# Mutating a nanobody against an Hpt domain protein

The target was an Hpt domain-containing protein from Clostridium scindens, and the binder was a 117-residue nanobody. All structures and binding effects described here came from computation, not from measurement.

Target sequence: MSVQEFYESIGVNYTDVLRRLGSEKFIEKYLKKMLDDGNYDILRQAVEKGDFPEAFRASHTLKGICLNLGLSTLSESSSMLTEELRDDPDGKKVRELFAKVEDDYKNITEGIRNILL

Starting nanobody: QVQLQESGGGLVEAGGSLRLSCLGSGLTDDSYYIGWFRQAPGKEREFVASIISGFDFTNYADSVKGRFTISRDNAKNTVYLQMSSLKPEDTAVYYCAGLGLSGELVWGQGTQVTVSS

Residues are numbered sequentially along each chain, not by an antibody scheme, and all mutations are in the nanobody.

The starting design sat on a mostly helical surface. In CDR2, Ile52, Phe55 and Phe57 gathered around the target's Tyr30, while Asn59 hydrogen-bonded to the backbone of target Leu21. Tyr33 of CDR1 and Leu99 and Leu105 of CDR3 surrounded the target's Arg20. Framework Phe47 covered target Leu21 and Gly22, and Asp29 rested on target His60. This was the best design so far when the mutations began.

## 1. Y33N+F57W

Tyr33 lay against the target's Arg20 and Leu21 and made hydrogen bonds with Arg20 and Asn68. Phe57 rested on target Phe26, Tyr30 and Lys33.

For this mutant, the interface was predicted to bind worse, and no reliable pose emerged. Asparagine may have been too short and polar to cover the target's Leu21, or tryptophan too bulky for its site.

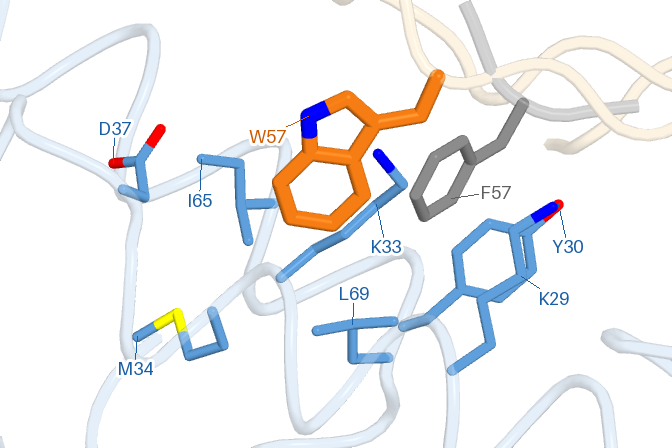
F57W near target Tyr30, Lys33 and Met34, with the old side chain in gray, the new one in orange and target residues in blue. Throughout, dashed lines are the polar contacts of just the one model drawn; the text follows the consensus of the predictions, so the two can differ.

## 2. T28I+Y33E

Thr28 had no lasting contact with the target, whereas Tyr33 lay on target Arg20 and Leu21.

The pair was predicted to make the nanobody bind far worse, and its placement was uncertain. Glutamate might seem a natural partner for arginine, but it probably put a charge where nonpolar contact was preferred.

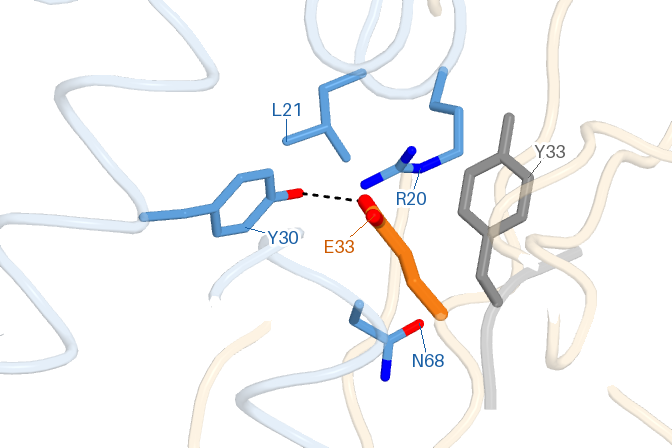
Y33E with target Arg20, Leu21, Tyr30 and Asn68.

## 3. F55I+L105Y

Phe55 nestled against the target's Tyr30, Lys33, Asp37 and Ile65, and Leu105 leaned on target Arg20.

The predicted affinity trailed far behind that of the best design so far. Without a dependable pose, the cause stayed open, though a rigid tyrosine ring may have fitted poorly beside the arginine.

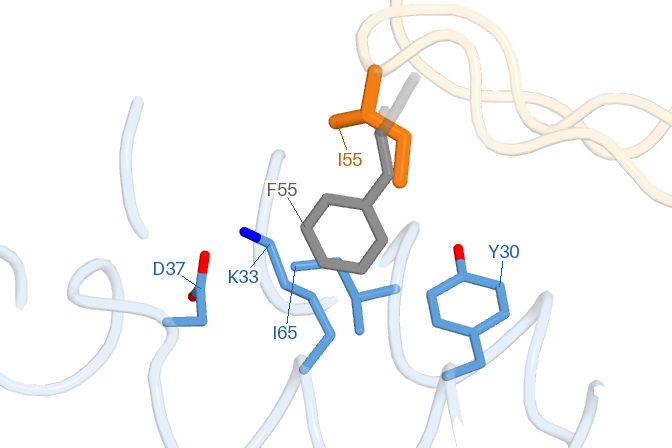
F55I overlaid on the earlier design's pose, with target Tyr30, Lys33, Asp37 and Ile65.

## 4. D29N+F57H

Asp29 touched the target's His60, and Phe57 lay across target Phe26, Tyr30 and Lys33.

Modelled binding was severely impaired, with no convincing docked arrangement. One mutation removed a charge and the other made a ring more polar, and either could have been responsible.

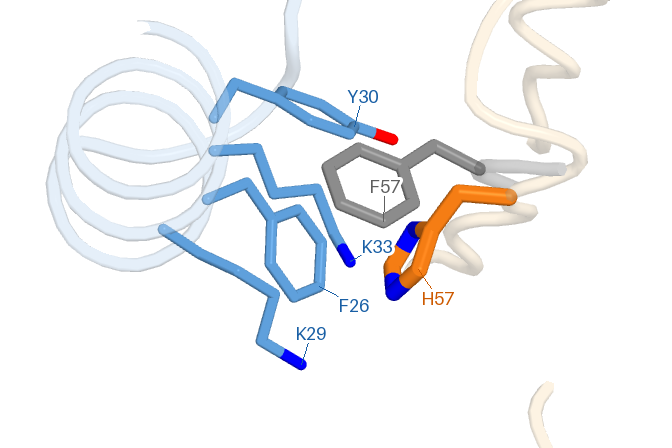
F57H with target Phe26, Lys29, Tyr30 and Lys33.

## 5. L99Y+G100L

Leu99 sat among the target's Arg20, Leu67 and Asn68, while Gly100 only grazed target Leu67.

The mutant was predicted to lower affinity sharply and could not be placed with confidence. Enlarging adjacent residues may have crowded CDR3, particularly at the already well-packed position 99.

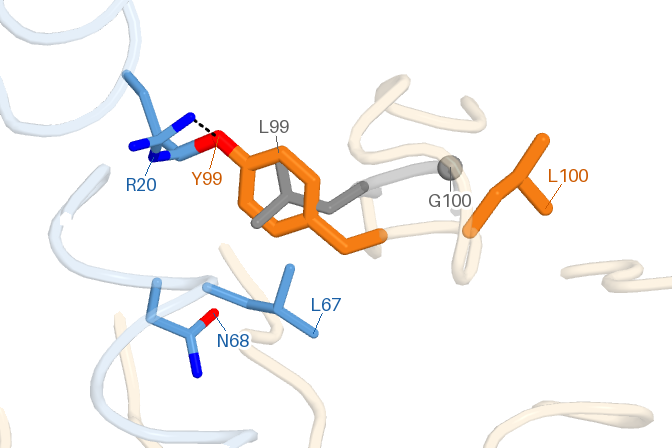
L99Y and G100L with target Arg20, Leu67 and Asn68.

## 6. Y33L+F55Y

Tyr33 supplied packing and hydrogen bonds around the target's Arg20. Phe55 touched target Tyr30, Lys33, Asp37 and Ile65.

Relative to the best design so far, predicted binding was essentially unchanged, so neither mutation was kept. Leu33 made no consistent contact, but Tyr55 preserved the old packing and added a hydrogen bond to target Asp37. The nanobody's Tyr32 also settled on target Leu67. These gains may have offset the loss, and nonpolar leucine seemed easier to accommodate at 33 than asparagine or glutamate.

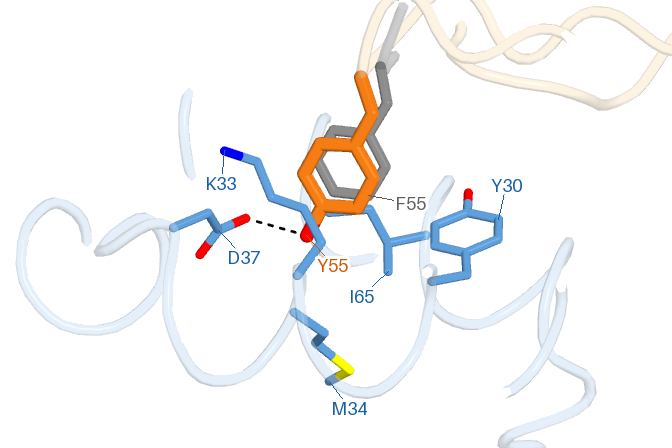
F55Y with target Tyr30, Lys33, Asp37 and Ile65.

## 7. D30S+F55Y

Asp30 brushed the target's His60, and Phe55 lay in the patch that included target Asp37.

The resulting interface was predicted to bind about as well as before, and the starting design stayed. Ser30 had no steady partner, while Tyr55 again hydrogen-bonded to target Asp37. That bond may have been worth little, since polar groups give up bonds to water in order to pair.

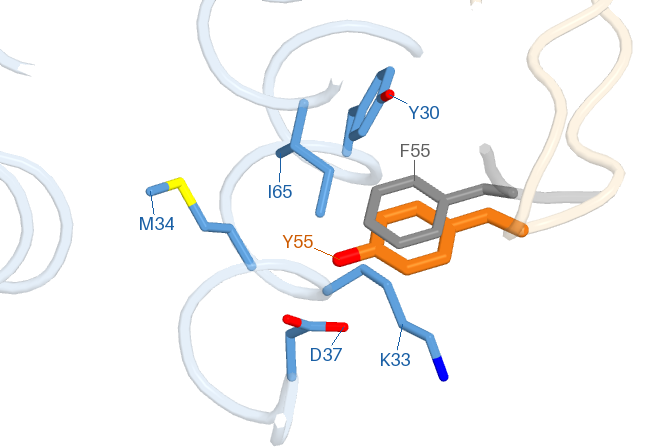
F55Y beside target Tyr30, Lys33, Met34 and Asp37.

## 8. D30A+L99F

Asp30 had only a glancing contact with target His60, whereas Leu99 pressed on target Arg20, Leu67 and Asn68.

Together, the mutations were computed to make the nanobody bind worse. Ala30 rested on target His60, and Phe99 met target Arg20 and Leu21 but left Leu67 and Asn68. New contacts formed elsewhere, including a hydrogen bond from Ser50 to target Tyr30. However, Tyr33 lost its packing on target Arg20, and Asn59 lost its bond to target Leu21. The larger ring may have shifted the nanobody into a less favorable seat.

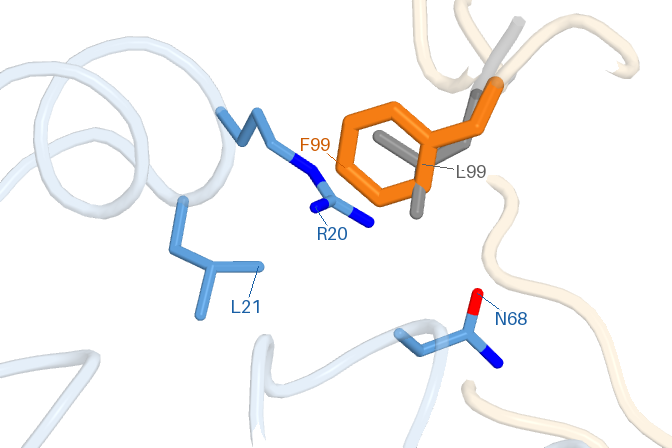
L99F with target Arg20, Leu21 and Asn68, the old binder overlaid on the new pose.

## 9. S31D+L99I

Ser31 made no regular contact, and Leu99 bridged the target's Arg20 and Leu67.

The expected affinity fell short of that of the best design so far, and the pose was unresolved. Isoleucine branches closer to the backbone than leucine, so shape may have mattered at 99, although the added charge at 31 could also explain the loss.

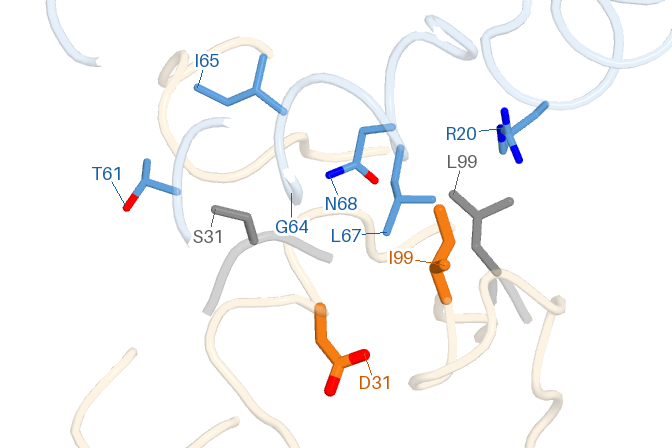
L99I and S31D with target Arg20, Gly64, Leu67 and Asn68.

## 10. F57I+L99W

Phe57 covered the target's Phe26, Tyr30 and Lys33, and Leu99 adjoined target Arg20, Leu67 and Asn68.

The model indicated greatly impaired binding and gave no trustworthy pose. Every replacement of Leu99 had now accompanied a loss, suggesting a close fit for leucine, though none had been tested alone.

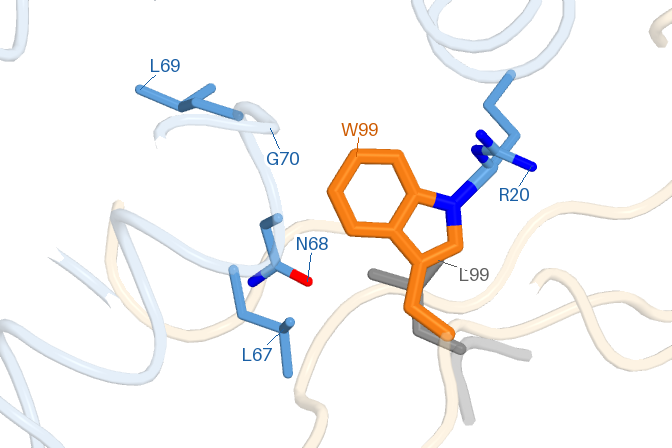
L99W with target Arg20, Leu67, Asn68 and Leu69.

## 11. D29Y+L105W

Asp29 rested on the target's His60 and Leu105 on the target's Arg20.

This mutant was predicted to be strongly affinity-lowering, and its binding mode was unclear. Large aromatics offer more surface to bury, but one or both sites may have lacked room for them.

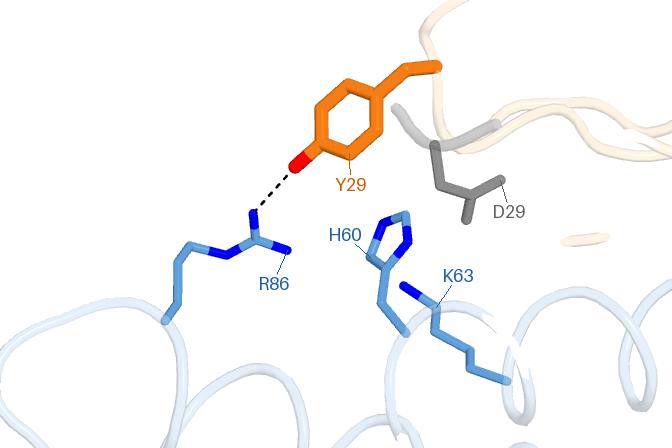
D29Y with target His60, Lys63 and Arg86.

## 12. Y32L+F57R

Tyr32 skimmed the target's Asn68, while Phe57 contacted target Phe26, Tyr30 and Lys33.

Against the best design so far, computed binding deteriorated greatly, leaving no credible pose. Arginine would have brought a positive charge near the target's Lys29 and Lys33, so repulsion was a plausible contributor.

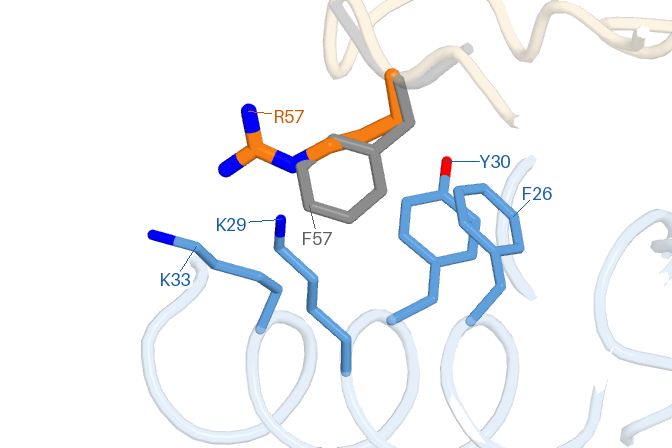
F57R with target Phe26, Lys29, Tyr30 and Lys33.

## 13. F57V+L105Y

Phe57 lay against target Phe26, Tyr30 and Lys33, and Leu105 against target Arg20.

The mutant's interface was predicted to bind worse, with no secure placement. Tyr105 had also appeared in mutant 3, which cast suspicion on it without clearing Val57.

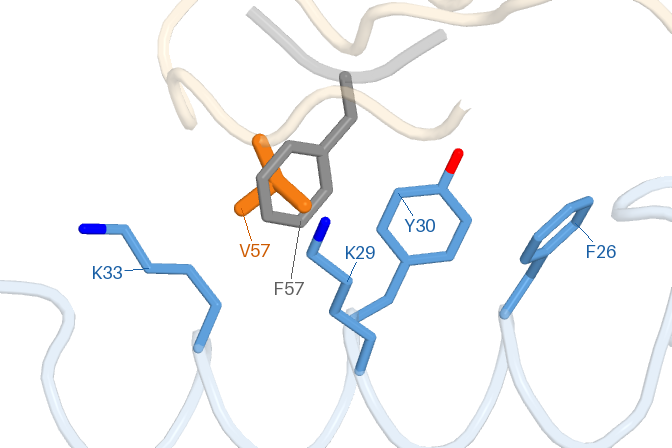
F57V with target Phe26, Lys29, Tyr30 and Lys33.

## 14. F55Y+G100I

Phe55 packed against the target's Tyr30, Lys33, Asp37 and Ile65. Gly100 made only slight contact with target Leu67.

These mutations were predicted to make the nanobody bind far better, and both were carried forward in the new best design so far. Tyr55 kept the packing and hydrogen-bonded to target Asp37, while Ile100 still only grazed target Leu67. Framework Phe37 gained contact with target Arg19, and Leu99 left target Asn68.

F55Y had brought no net gain in mutants 6 and 7, which pointed toward G100I or the combination. Isoleucine's direct contact explained little, but replacing a flexible glycine may have steadied CDR3.

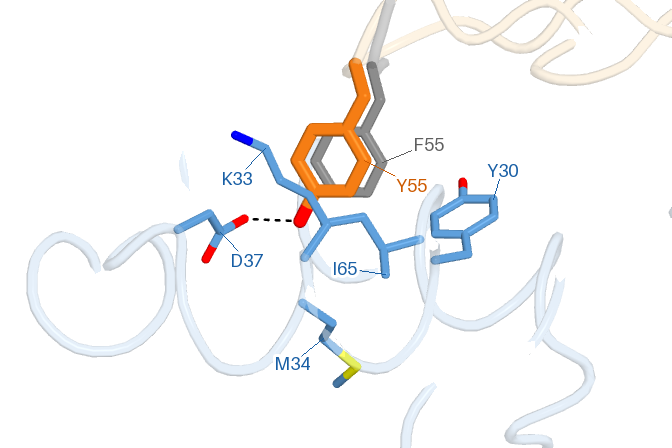
F55Y among target Tyr30, Lys33, Met34, Asp37 and Ile65.

## 15. Y55N+F57G

In the updated design, Tyr55 touched the target's Tyr30, Lys33, Asp37 and Ile65, with a hydrogen bond to Asp37. Phe57 lay on target Phe26, Lys29, Tyr30 and Lys33.

The predicted affinity exceeded that of the best design so far, and this mutant took its place, retaining Ile100. Asn55 merely brushed target Tyr30, and Gly57 brushed target Phe26 and Tyr30. Asn59 gained a hydrogen bond to target Ser23, while Asp29 and Tyr32 lost theirs to target His60.

The contacts did not readily explain the gain. Removing both rings may have let CDR2 settle differently, with glycine allowing a backbone shape that other residues disfavor.

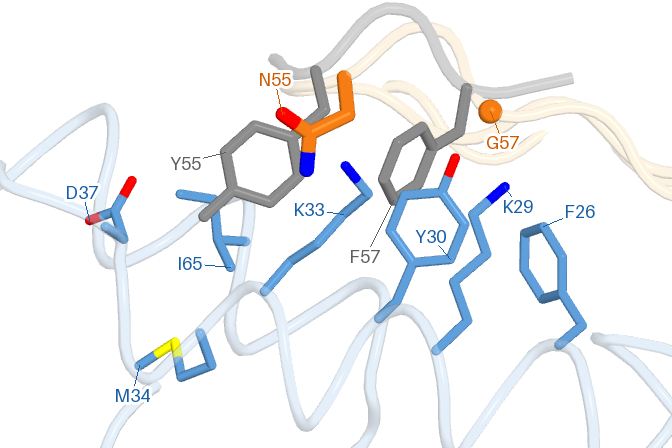
Y55N and F57G with target Phe26, Lys29, Tyr30, Lys33 and Asp37.

## 16. Y33E+G57N

Tyr33 still lay on the target's Arg20 and Leu21 and hydrogen-bonded to the Arg20 backbone. Gly57 lightly touched target Phe26 and Tyr30.

Modelled binding was heavily impaired, and no firm pose was found. As in mutant 2, glutamate probably suited position 33 poorly, and a side chain at 57 may also have disturbed the loop.

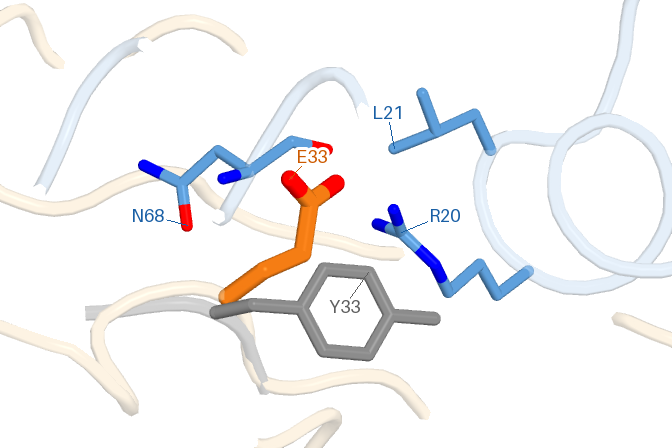
Y33E overlaid on the earlier design's pose, with target Arg20, Leu21 and Asn68.

## 17. T58L+G103N

Thr58 just reached the target's Phe26, and Gly103 just reached the target's Leu67.

The pair was predicted to reduce affinity greatly. Leu58 remained a marginal contact, Asn103 skimmed target Arg20, Leu67 and Ser72, and Asn59 lost its hydrogen bond to target Ser23. Changing the neighbor of Asn59 may have displaced it, or CDR3 may have needed glycine at 103.

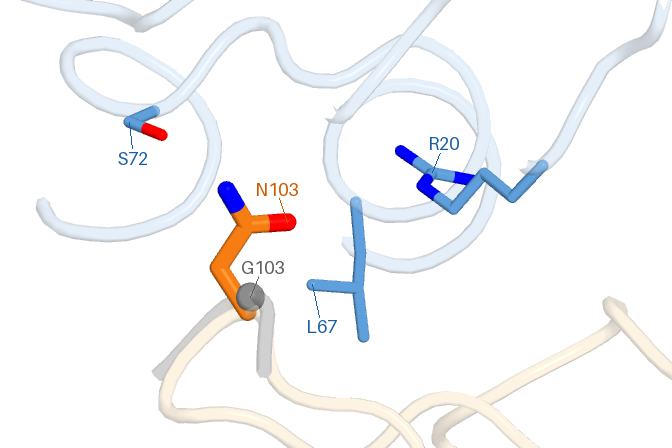
G103N with target Arg20, Leu67 and Ser72.

## 18. D29Q+S50M

Asp29 now only grazed the target's His60 and Arg86, and Ser50 grazed target Arg20 and Leu21.

Relative to the best design so far, expected binding stayed about level, and the mutations were not adopted. Gln29 brushed target His60. Met50 packed against target Leu21 and Phe26, but Ile52 lost its contact with that same Phe26, so one hydrophobic contact seemed to have been traded for another.

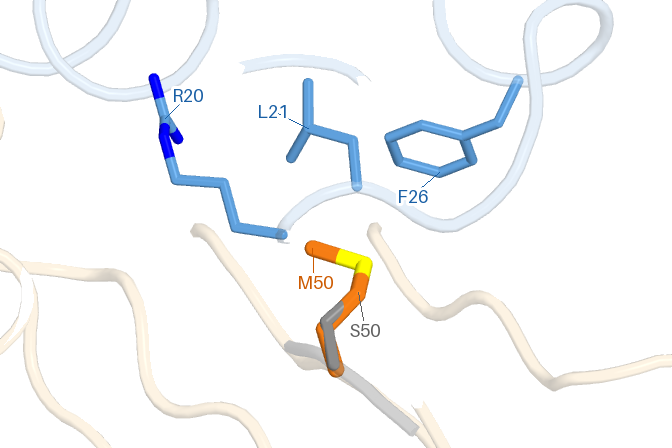
S50M with target Arg20, Leu21 and Phe26.

## 19. D29E+S53L

Asp29 lay at the fringe of target His60 and Arg86, and Ser53 lightly touched target Asn68.

For this mutant, the interface was predicted to bind far worse, and the pose was doubtful. Because the similarly sized glutamine had been tolerated at 29 in mutant 18, crowding by Leu53 was the likelier cause, though unproven.

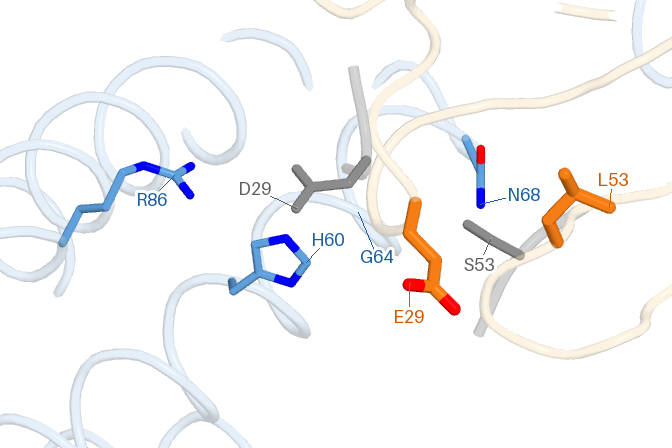
S53L and D29E overlaid on the earlier design's pose, with target His60, Gly64, Asn68 and Arg86.

## The resulting design

The best design overall was mutant 15, which differed from the start by F55N+F57G+G100I. It was predicted to bind far better than the starting nanobody, with a confidently modelled interface.

Final nanobody: QVQLQESGGGLVEAGGSLRLSCLGSGLTDDSYYIGWFRQAPGKEREFVASIISGNDGTNYADSVKGRFTISRDNAKNTVYLQMSSLKPEDTAVYYCAGLILSGELVWGQGTQVTVSS

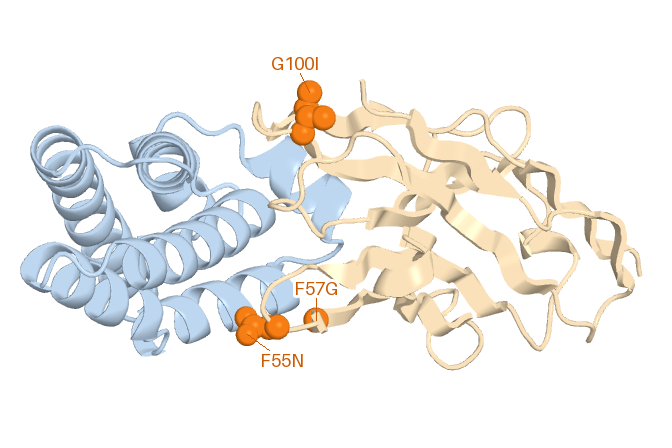
The whole final complex, with the target in pale blue, the nanobody in pale orange and side chains that differ from the start as orange spheres.

## What this target wants from a binder

The predictions favored aromatic and aliphatic cover for the target's stretch from Arg19 to Gly22. Tyr33, Phe37, Phe47, Leu99 and Leu105 all met target Arg20, and Leu99 also reached target Leu67. Nearby, hydrophobic Ile52 lay on target Phe26, Tyr30 and Asn68.

Polar side chains held the edges. Asn59 hydrogen-bonded to target Ser23 and the Leu21 backbone. Asp30, only a marginal contact at the start, ended up with a hydrogen bond to target His60 and a salt bridge to target Lys63.

The predictions also favored isoleucine at 100 and, in that setting, the small pair Asn55 and Gly57, although none of these made much direct contact. They disfavored mutants with asparagine or glutamate at 33, any tested replacement of Leu99, large aromatics at 105, or residues other than phenylalanine or glycine at 57. Mutants that enlarged 53, or 58 and 103 together, also fared poorly. Because mutations always came in pairs, these single-position preferences remain inferences.